User: The target is large ribosomal subunit protein uL11 from Rickettsia africae.

Target sequence: MSQKAIKGYINLIIPAAGATPAPPIGPALGQRKVNIAAFCKDFNDATQGMEKGIPLPTVITVYEDSSFSFKIKTPPASYFLKKYAKITKGSSATKKEAVVGKVTMDDCREIAKLKMPDLNTKNIEAATKIICGSAASMGLEVVGN

Starting minibinder: SPYNNERFFRIIYYILLLILRLRYPGSEEERRRGARGIVRYARQADSEEEALRMVRQFVEMLQ

Computed backbone of the complex, before any changes:
Amino acid sequence: MSQKAIKGYINLIIPAAGATPAPPIGPALGQRKVNIAAFCKDFNDATQGMEKGIPLPTVITVYEDSSFSFKIKTPPASYFLKKYAKITKGSSATKKEAVVGKVTMDDCREIAKLKMPDLNTKNIEAATKIICGSAASMGLEVVGN
Amino acid sequence: SPYNNERFFRIIYYILLLILRLRYPGSEEERRRGARGIVRYARQADSEEEALRMVRQFVEMLQ
């Protein structure tokens, strides 16, 4: 019935407990006249129990009355893969042939379970293959079980 | 309107406080702030099931 009309969406990756009015958050929200301080407080309060700095893909819905809502997604697969492989960087274009680390199939399956809410599949085998593809793209070798 | 069950969210708040006391090394005020923040986020849900999924997501991300 009285649904708020959506003005637009803002997609940002925001570190847990680290939202600030600085770019990119401030300018992105400010040009839509969204209350920047209110968003930062709500985001930081919800995420303050997490490890600080975890990258969180966040979709902010802006309504015509300049109010907002937001949805926090699970961290990117690359974050989990770096953590499980204990590396700080994935492979670069200049070293595509080099393996930069290893993860197990069980690691990929665990990551798939954690990311399932944000994947387009409910099939754990399909989700695991998606994570394995991401690992390969980063230069990680997927070994064993 | 969003799912509106104040008793449900009060119970969730206290469960979150218990979890944060066990898993989050910080002050009690930080724990209360986090529990309130997660509840505020979960109030955006249209159903109890969705609210529980939202809360579970953050609990799984603790540490």
């Amino acid at each position: 019935m009285s649904q708020k009309a959506i003005k637009g969406y803002i997609n940002l990756i925001i570190p847990a407990a680290g939202a600030t009015p600085a770019p990119p958050i401030g300018p992105a929200l400010g040009q839509r006249k969204v209350n920047i301080a209110a968003f930062c407080k709500d985001f930081n309060d919800a995420t303050q129990g997490m490890e600080k700095g975890i990258p969180l893909p966040t979709v902010i819905t802006v309504y015509e009355d300049s109010s907002f809502s937001f949805k926090i997604k699970t961290p990117p697969a690359s974050y989990f893969l770096k953590k499980y492989a204990k590396i700080t960087k994935g492979s670069s274009a200049t070293k595509k042939e080099a393996v930069v680390g290893k993860v197990t199939m069980d690691d990929c399956r665990e990551i798939a379970k954690l990311k399932m809410p944000d994947l387009n599949t409910k099939n754990i085998e399909a989700a695991t293959k998606i994570i394995c593809g991401s690992a390969a793209s980063m230069g990680l070798e997927v070994v064993g079980n | 309107s969003p799912y509106n069950n104040e008793r449900f969210f009060r119970i969730i708040y206290y469960i979150l406080l218990l979890i944060l006391r066990l898993r989050y090394p910080g002050s009690e005020e930080e724990r209360r702030r986090g529990a309130r923040g997660i509840v505020r986020y979960a109030r955006q849900a249209d159903s109890e099931e969705e609210a529980l999924r939202m809360v579970r997501q953050f609990v799984e991300m603790l540490q």

Model: All structures and outcomes here are predictions, with no affinity measurements behind them.

User: What does R33N do to the binder?

Model: Arg33, in the binder's second helix, rests against the target's Asp45. The mutant probably ranks worse, so the starting design remains the template, the best design so far. No reliable bound arrangement emerges. Asparagine is shorter and uncharged, which may make it a poorer neighbour for an aspartate.

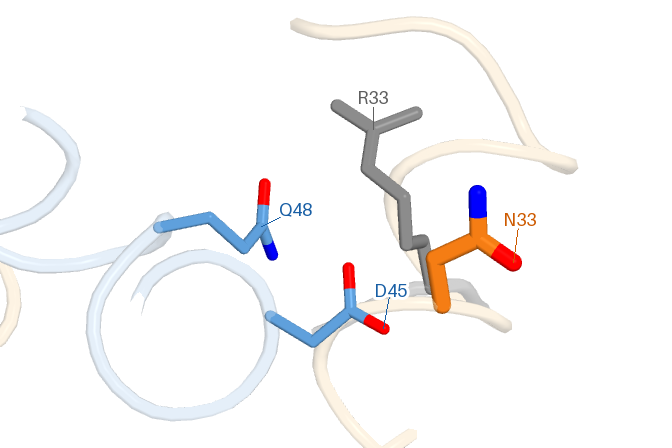
R33N near target Asp45 and Gln48, with the old side chain gray, the new one orange and target residues blue. The close-ups each come from a single predicted structure, whose polar contacts are dashed; some don't hold up in repeat predictions, and the text doesn't count them.

User: What about Y3F and L62I together?

Model: Both lie in binder loops: Tyr3 has no lasting contact with the target, while Leu62 lies against target Gly49. The pair gives a predicted gain and joins the template. Phe3 also lacks a steady partner and Ile62 only grazes Gly49, but the backbone of binder Gln63 now hydrogen-bonds to that of Gly49. The tail may sit more favorably, though neither mutation can be credited alone.

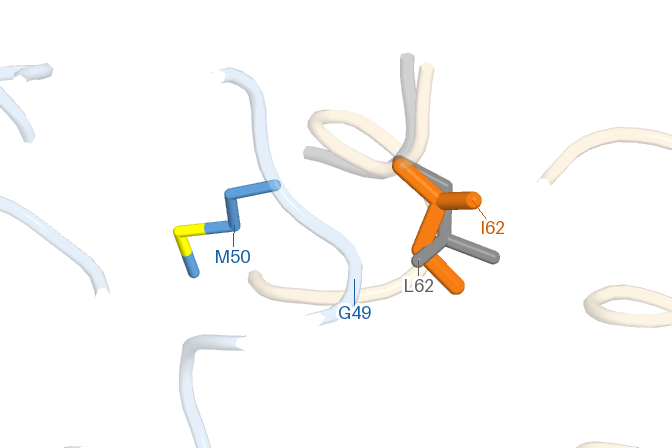
L62I beside target Gly49 and Met50.

User: And I62T?

Model: The binder's Ile62 just brushes target Gly49. Predicted affinity is lower with threonine, so isoleucine stays. Thr62 makes the same faint contact, and binder Gln44 gains packing against target Ser69 and Phe70, but the tail's backbone hydrogen bond to Gly49 disappears. Isoleucine may help hold the tail in position for that bond.

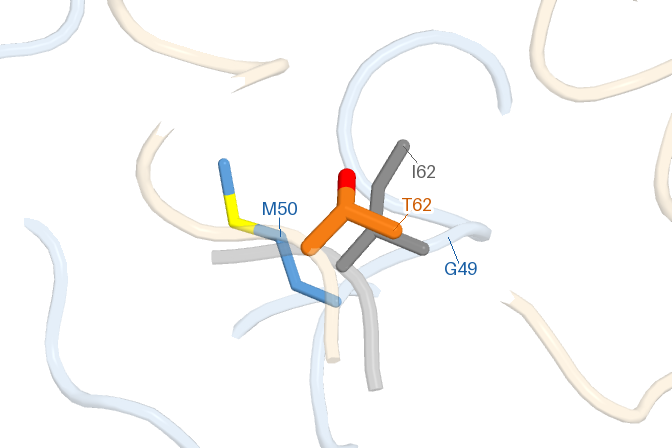
I62T beside target Gly49 and Met50.

User: How does R33H with Q63F fare?

Model: In this template, binder Arg33 lies against target Asp45, forms a salt bridge with it and hydrogen-bonds to Gln48. Binder Gln63 has its backbone bond to target Gly49 and touches Glu51. The mutant ranks far worse, and both mutations are dropped. It cannot be placed reliably on the target. Losing arginine's reach and charge is a plausible cause, but the effects of the two mutations cannot be separated.

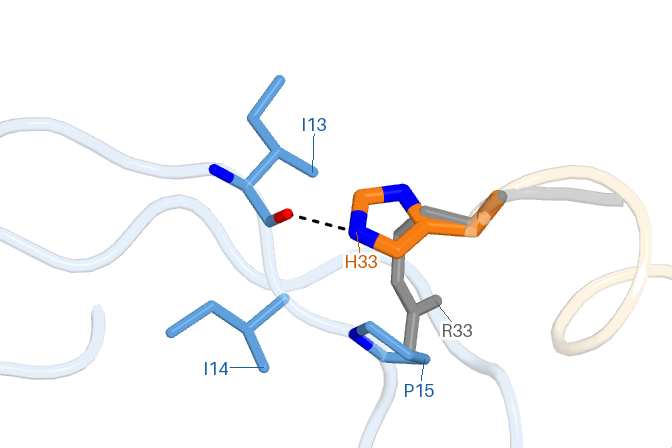
R33H with target Ile13, Ile14 and Pro15, the old binder overlaid on the new pose.

User: What happens with F58W?

Model: Phe58, in the binder's third helix, sits against target Ala46, Met50 and Ile72. Tryptophan brings a large predicted loss and is not kept. The binding mode becomes uncertain, perhaps because the larger ring cannot fit this hydrophobic patch without pushing the binder away.

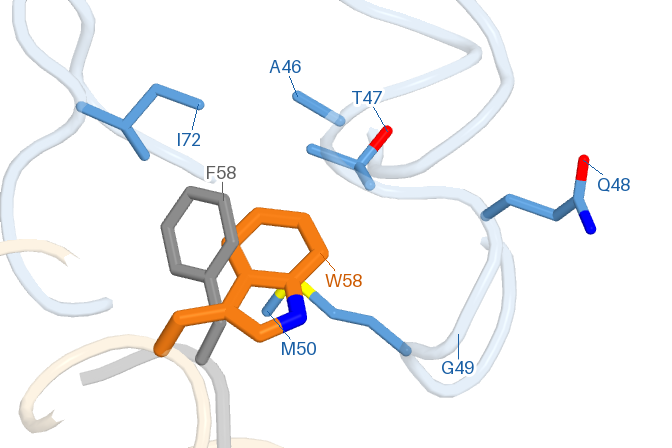
F58W among target Ala46, Met50 and Ile72.

User: And R40Y?

Model: Arg40, in the binder's second helix, forms salt bridges with target Asp42 and Asp45, although it also lies near the positive Lys41. Predicted affinity is far lower, so the template keeps arginine. The mutant yields no dependable complex. Tyrosine cannot form salt bridges, and these likely outweigh any repulsion from the lysine.

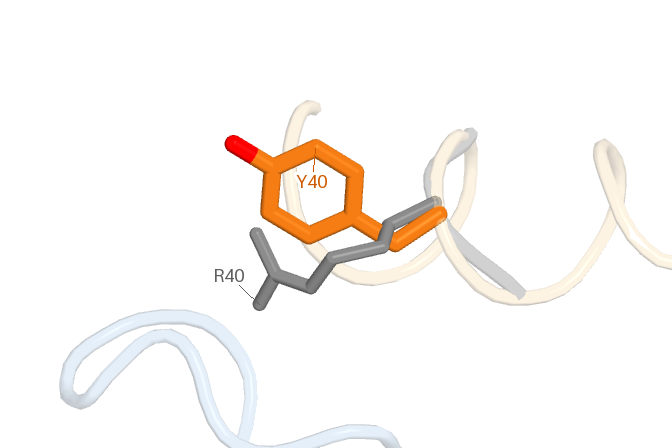
R40Y with the old binder overlaid on the new pose and no target residue near enough to draw.

User: What does Q63R do?

Model: The binder's terminal Gln63 touches target Glu51 and bonds through its backbone to Gly49. This mutant ranks worse and is set aside. Arg63 keeps both contacts but forms no salt bridge with Glu51. Elsewhere, target Gln48 trades its hydrogen bond with binder Arg33 for one with binder Tyr24, binder Met61 reaches target Leu56, and binder Arg40 is no longer near target Lys41. These mixed shifts do not clearly explain the result.

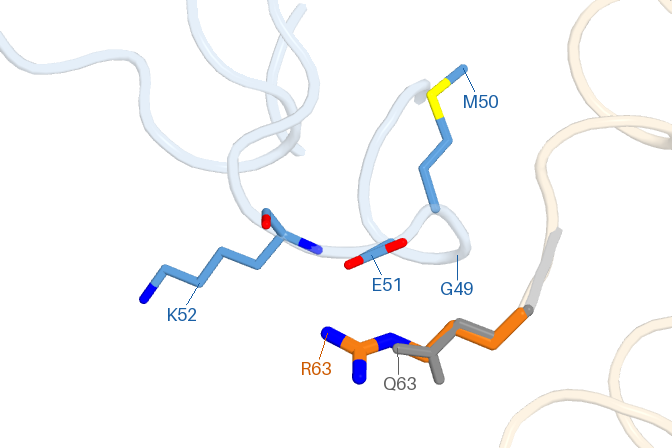
Q63R near target Gly49, Met50, Glu51 and Lys52.

User: How about R33L?

Model: Binder Arg33 engages target Asp45 through packing and a salt bridge, and Gln48 through a hydrogen bond. The predicted loss is large, and arginine remains. There is no trustworthy bound structure to inspect. Leucine offers neither charge nor side-chain hydrogen bonds, and together with the asparagine and histidine mutants it suggests that this spot suits a long, positive side chain.

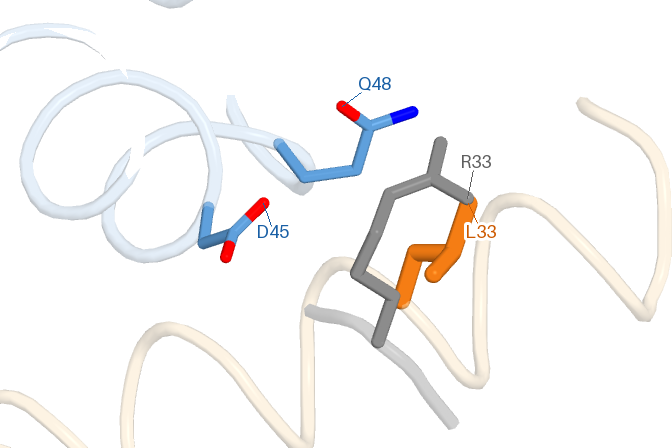
R33L near target Asp45 and Gln48.

User: What about Q57W?

Model: Gln57, in the binder's third helix, hydrogen-bonds to the backbone of target Ile72. The mutant ranks better and becomes the template. Trp57 gives up that bond but spreads across target Met50, Leu56, Ile72, Lys73 and Thr74, while binder Met61 gains contact with target Phe80. Burying the broad ring probably more than repays the lost bond.

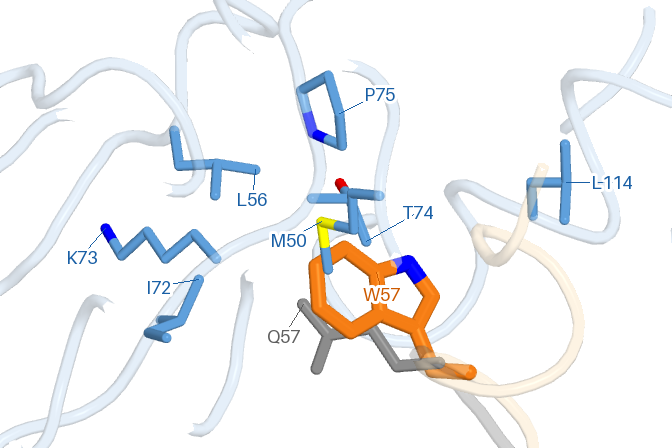
Q57W among target Met50, Leu56, Ile72, Lys73 and Thr74.

User: And W57R?

Model: Binder Trp57 covers target Met50, Leu56 and the stretch from Ile72 to Thr74. With arginine, predicted affinity is far lower, so tryptophan stays. The binder's placement becomes unreliable. Arginine probably cannot match the ring's packing and, unlike glutamine, brings a positive charge to a partly hydrophobic site beside target Lys73.

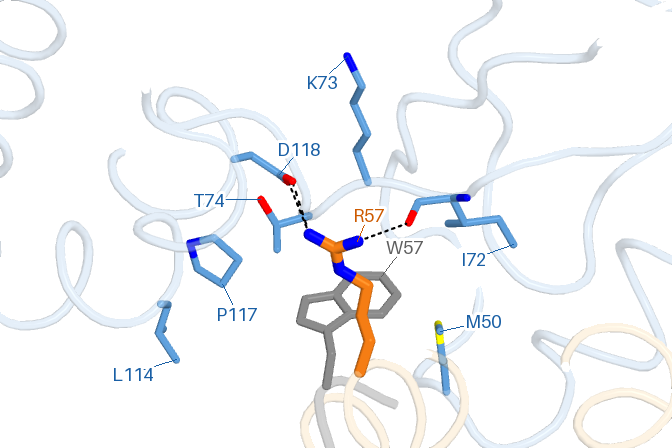
W57R near target Met50, Ile72, Lys73 and Thr74.

User: What happens with Q44W?

Model: Gln44, in the binder's second helix, hydrogen-bonds to the backbone of target Phe70. This mutant ranks far worse, leaving the template as it is. No convincing complex is predicted. The exposed backbone of this target strand may need a slim polar partner, with little room for a bulky ring.

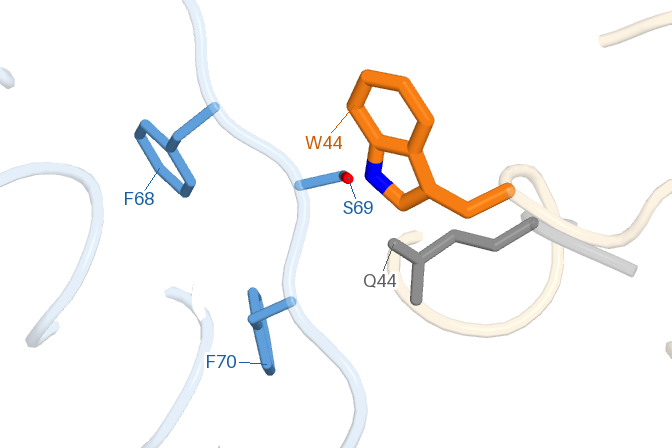
Q44W beside target Phe68, Ser69 and Phe70.

User: How does Y41N fare?

Model: Tyr41, in the same binder helix, lies along target Phe70, Lys71 and Ile72 and hydrogen-bonds to the Ile72 backbone. The ranking is about the same, and the template keeps tyrosine. Asn41 preserves the bond and the packing at Ile72. Nearby, binder Arg33 replaces Arg40 in the salt bridge to target Asp45, Arg40 settles against target Phe70, and binder Ile38 leaves target Ala46. The backbone bond may matter more than the ring, or the rearrangement may compensate.

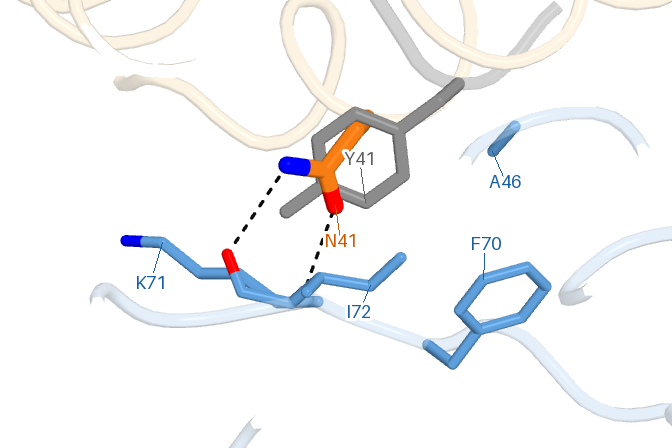
Y41N near target Ala46, Phe70, Lys71 and Ile72.

User: And I38Y?

Model: Ile38, also in the binder's second helix, leans on target Ala46. Predicted affinity is essentially unchanged, so isoleucine stays. Tyr38 only skims target Asp45, Ala46 and Met50. Binder Leu20 gains contact with target Gly49, the hydrogen bond to target Gln48 passes from binder Glu30 to Tyr24, and the Asp45 salt bridge passes from binder Arg40 to Arg33. These exchanges may roughly cancel.

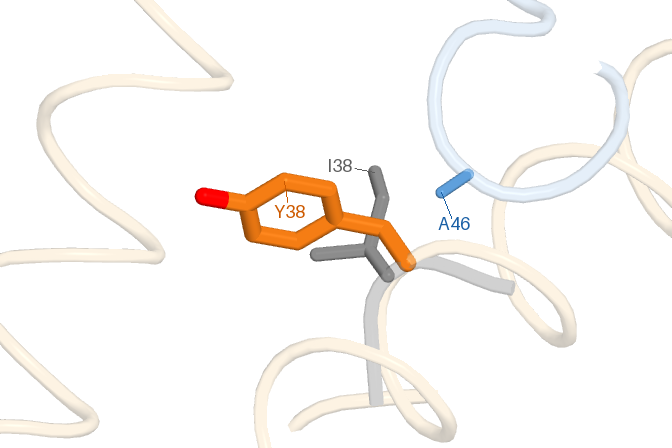
I38Y beside target Ala46.

User: What does F58I do?

Model: Binder Phe58 contacts target Ala46, Met50 and Ile72. The result is a large predicted gain, and the mutant becomes the template. Ile58 itself touches only Met50, but binder Tyr41 now reaches target Ala46, and binder Gln44 fits against target Ser69 and Phe70. A smaller hydrophobic residue may let the second helix seat more closely, which would also account for tryptophan's result here.

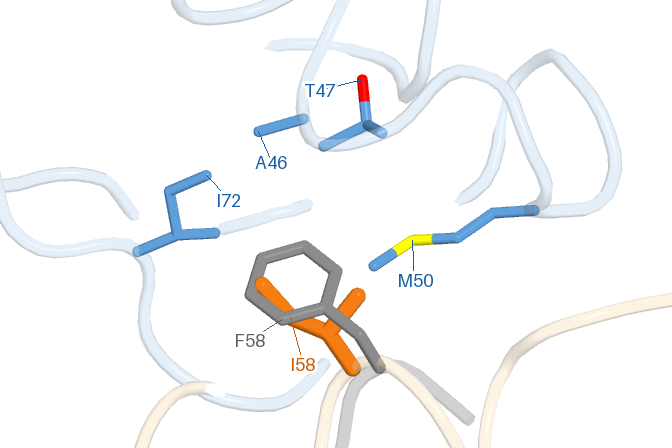
F58I among target Ala46, Thr47, Met50 and Ile72.

User: What about G37L?

Model: Gly37, in the binder's second helix, makes only glancing contact with target Asp45 and Ala46. Leucine ranks far worse, so glycine is retained. The mutant has no well-defined position on the target. Although leucine generally favors helices more than glycine does, the two proteins probably come too close here to accommodate it.

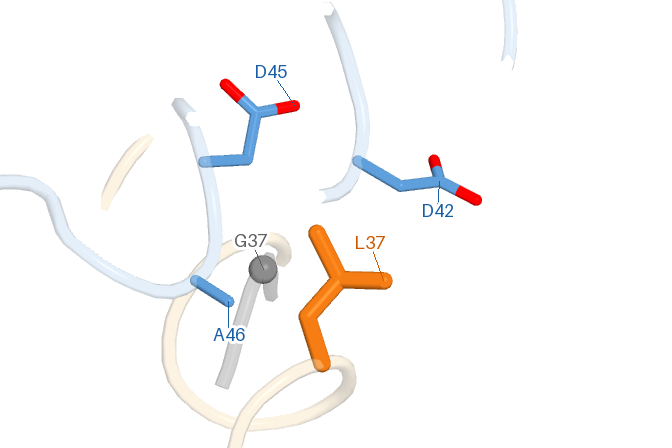
G37L near target Asp42, Asp45 and Ala46.

User: And I38V?

Model: Binder Ile38 rests on target Ala46. The mutant ranks about level with the template and is not carried forward. Val38 keeps that contact, suggesting that isoleucine's extra carbon adds little. Binder Pro2 also meets target Met1, and binder Arg53 approaches the similarly charged target Lys71, with no evident net effect.

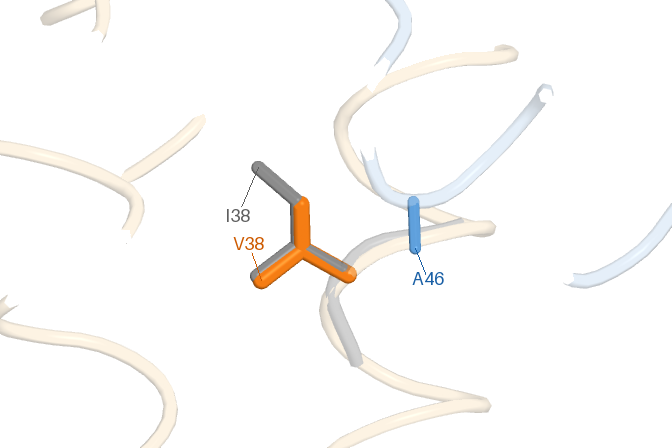
I38V beside target Ala46.

User: Which design ranks best overall?

Model: The template carrying Y3F, Q57W, F58I and L62I. It ranks far better than the start, and its interface is predicted with confidence.

Its sequence: SPFNNERFFRIIYYILLLILRLRYPGSEEERRRGARGIVRYARQADSEEEALRMVRWIVEMIQ

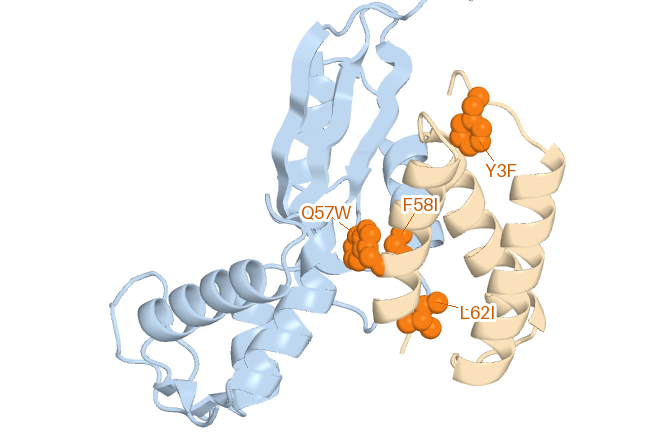
The whole final complex, with the target pale blue, the binder pale orange and side chains that differ from the start as orange spheres.

User: What does this target want from a binder?

Model: The predictions favor hydrophobic side chains of well-matched size around target Met50. On the binder, that means a broad tryptophan at 57 and a compact isoleucine at 58, with Met61 reaching target Ile54, Pro75 and Phe80. In the binder's tail, they prefer isoleucine to threonine at 62 and glutamine to arginine at 63.

Along the binder's second helix, they favor arginines at 33 and 40, facing target Asp45 and Asp42, and side chains at 41 and 44 that hydrogen-bond to the target backbone at Ile72 and Phe70. Tyrosine or asparagine serves at 41 and glutamine at 44, while position 38 accepts isoleucine, valine or tyrosine.

The predictions argue against giving up either arginine, putting a positive charge at 57, or adding bulk at 37, 44 or 58, where the binder appears to need a close approach to the target.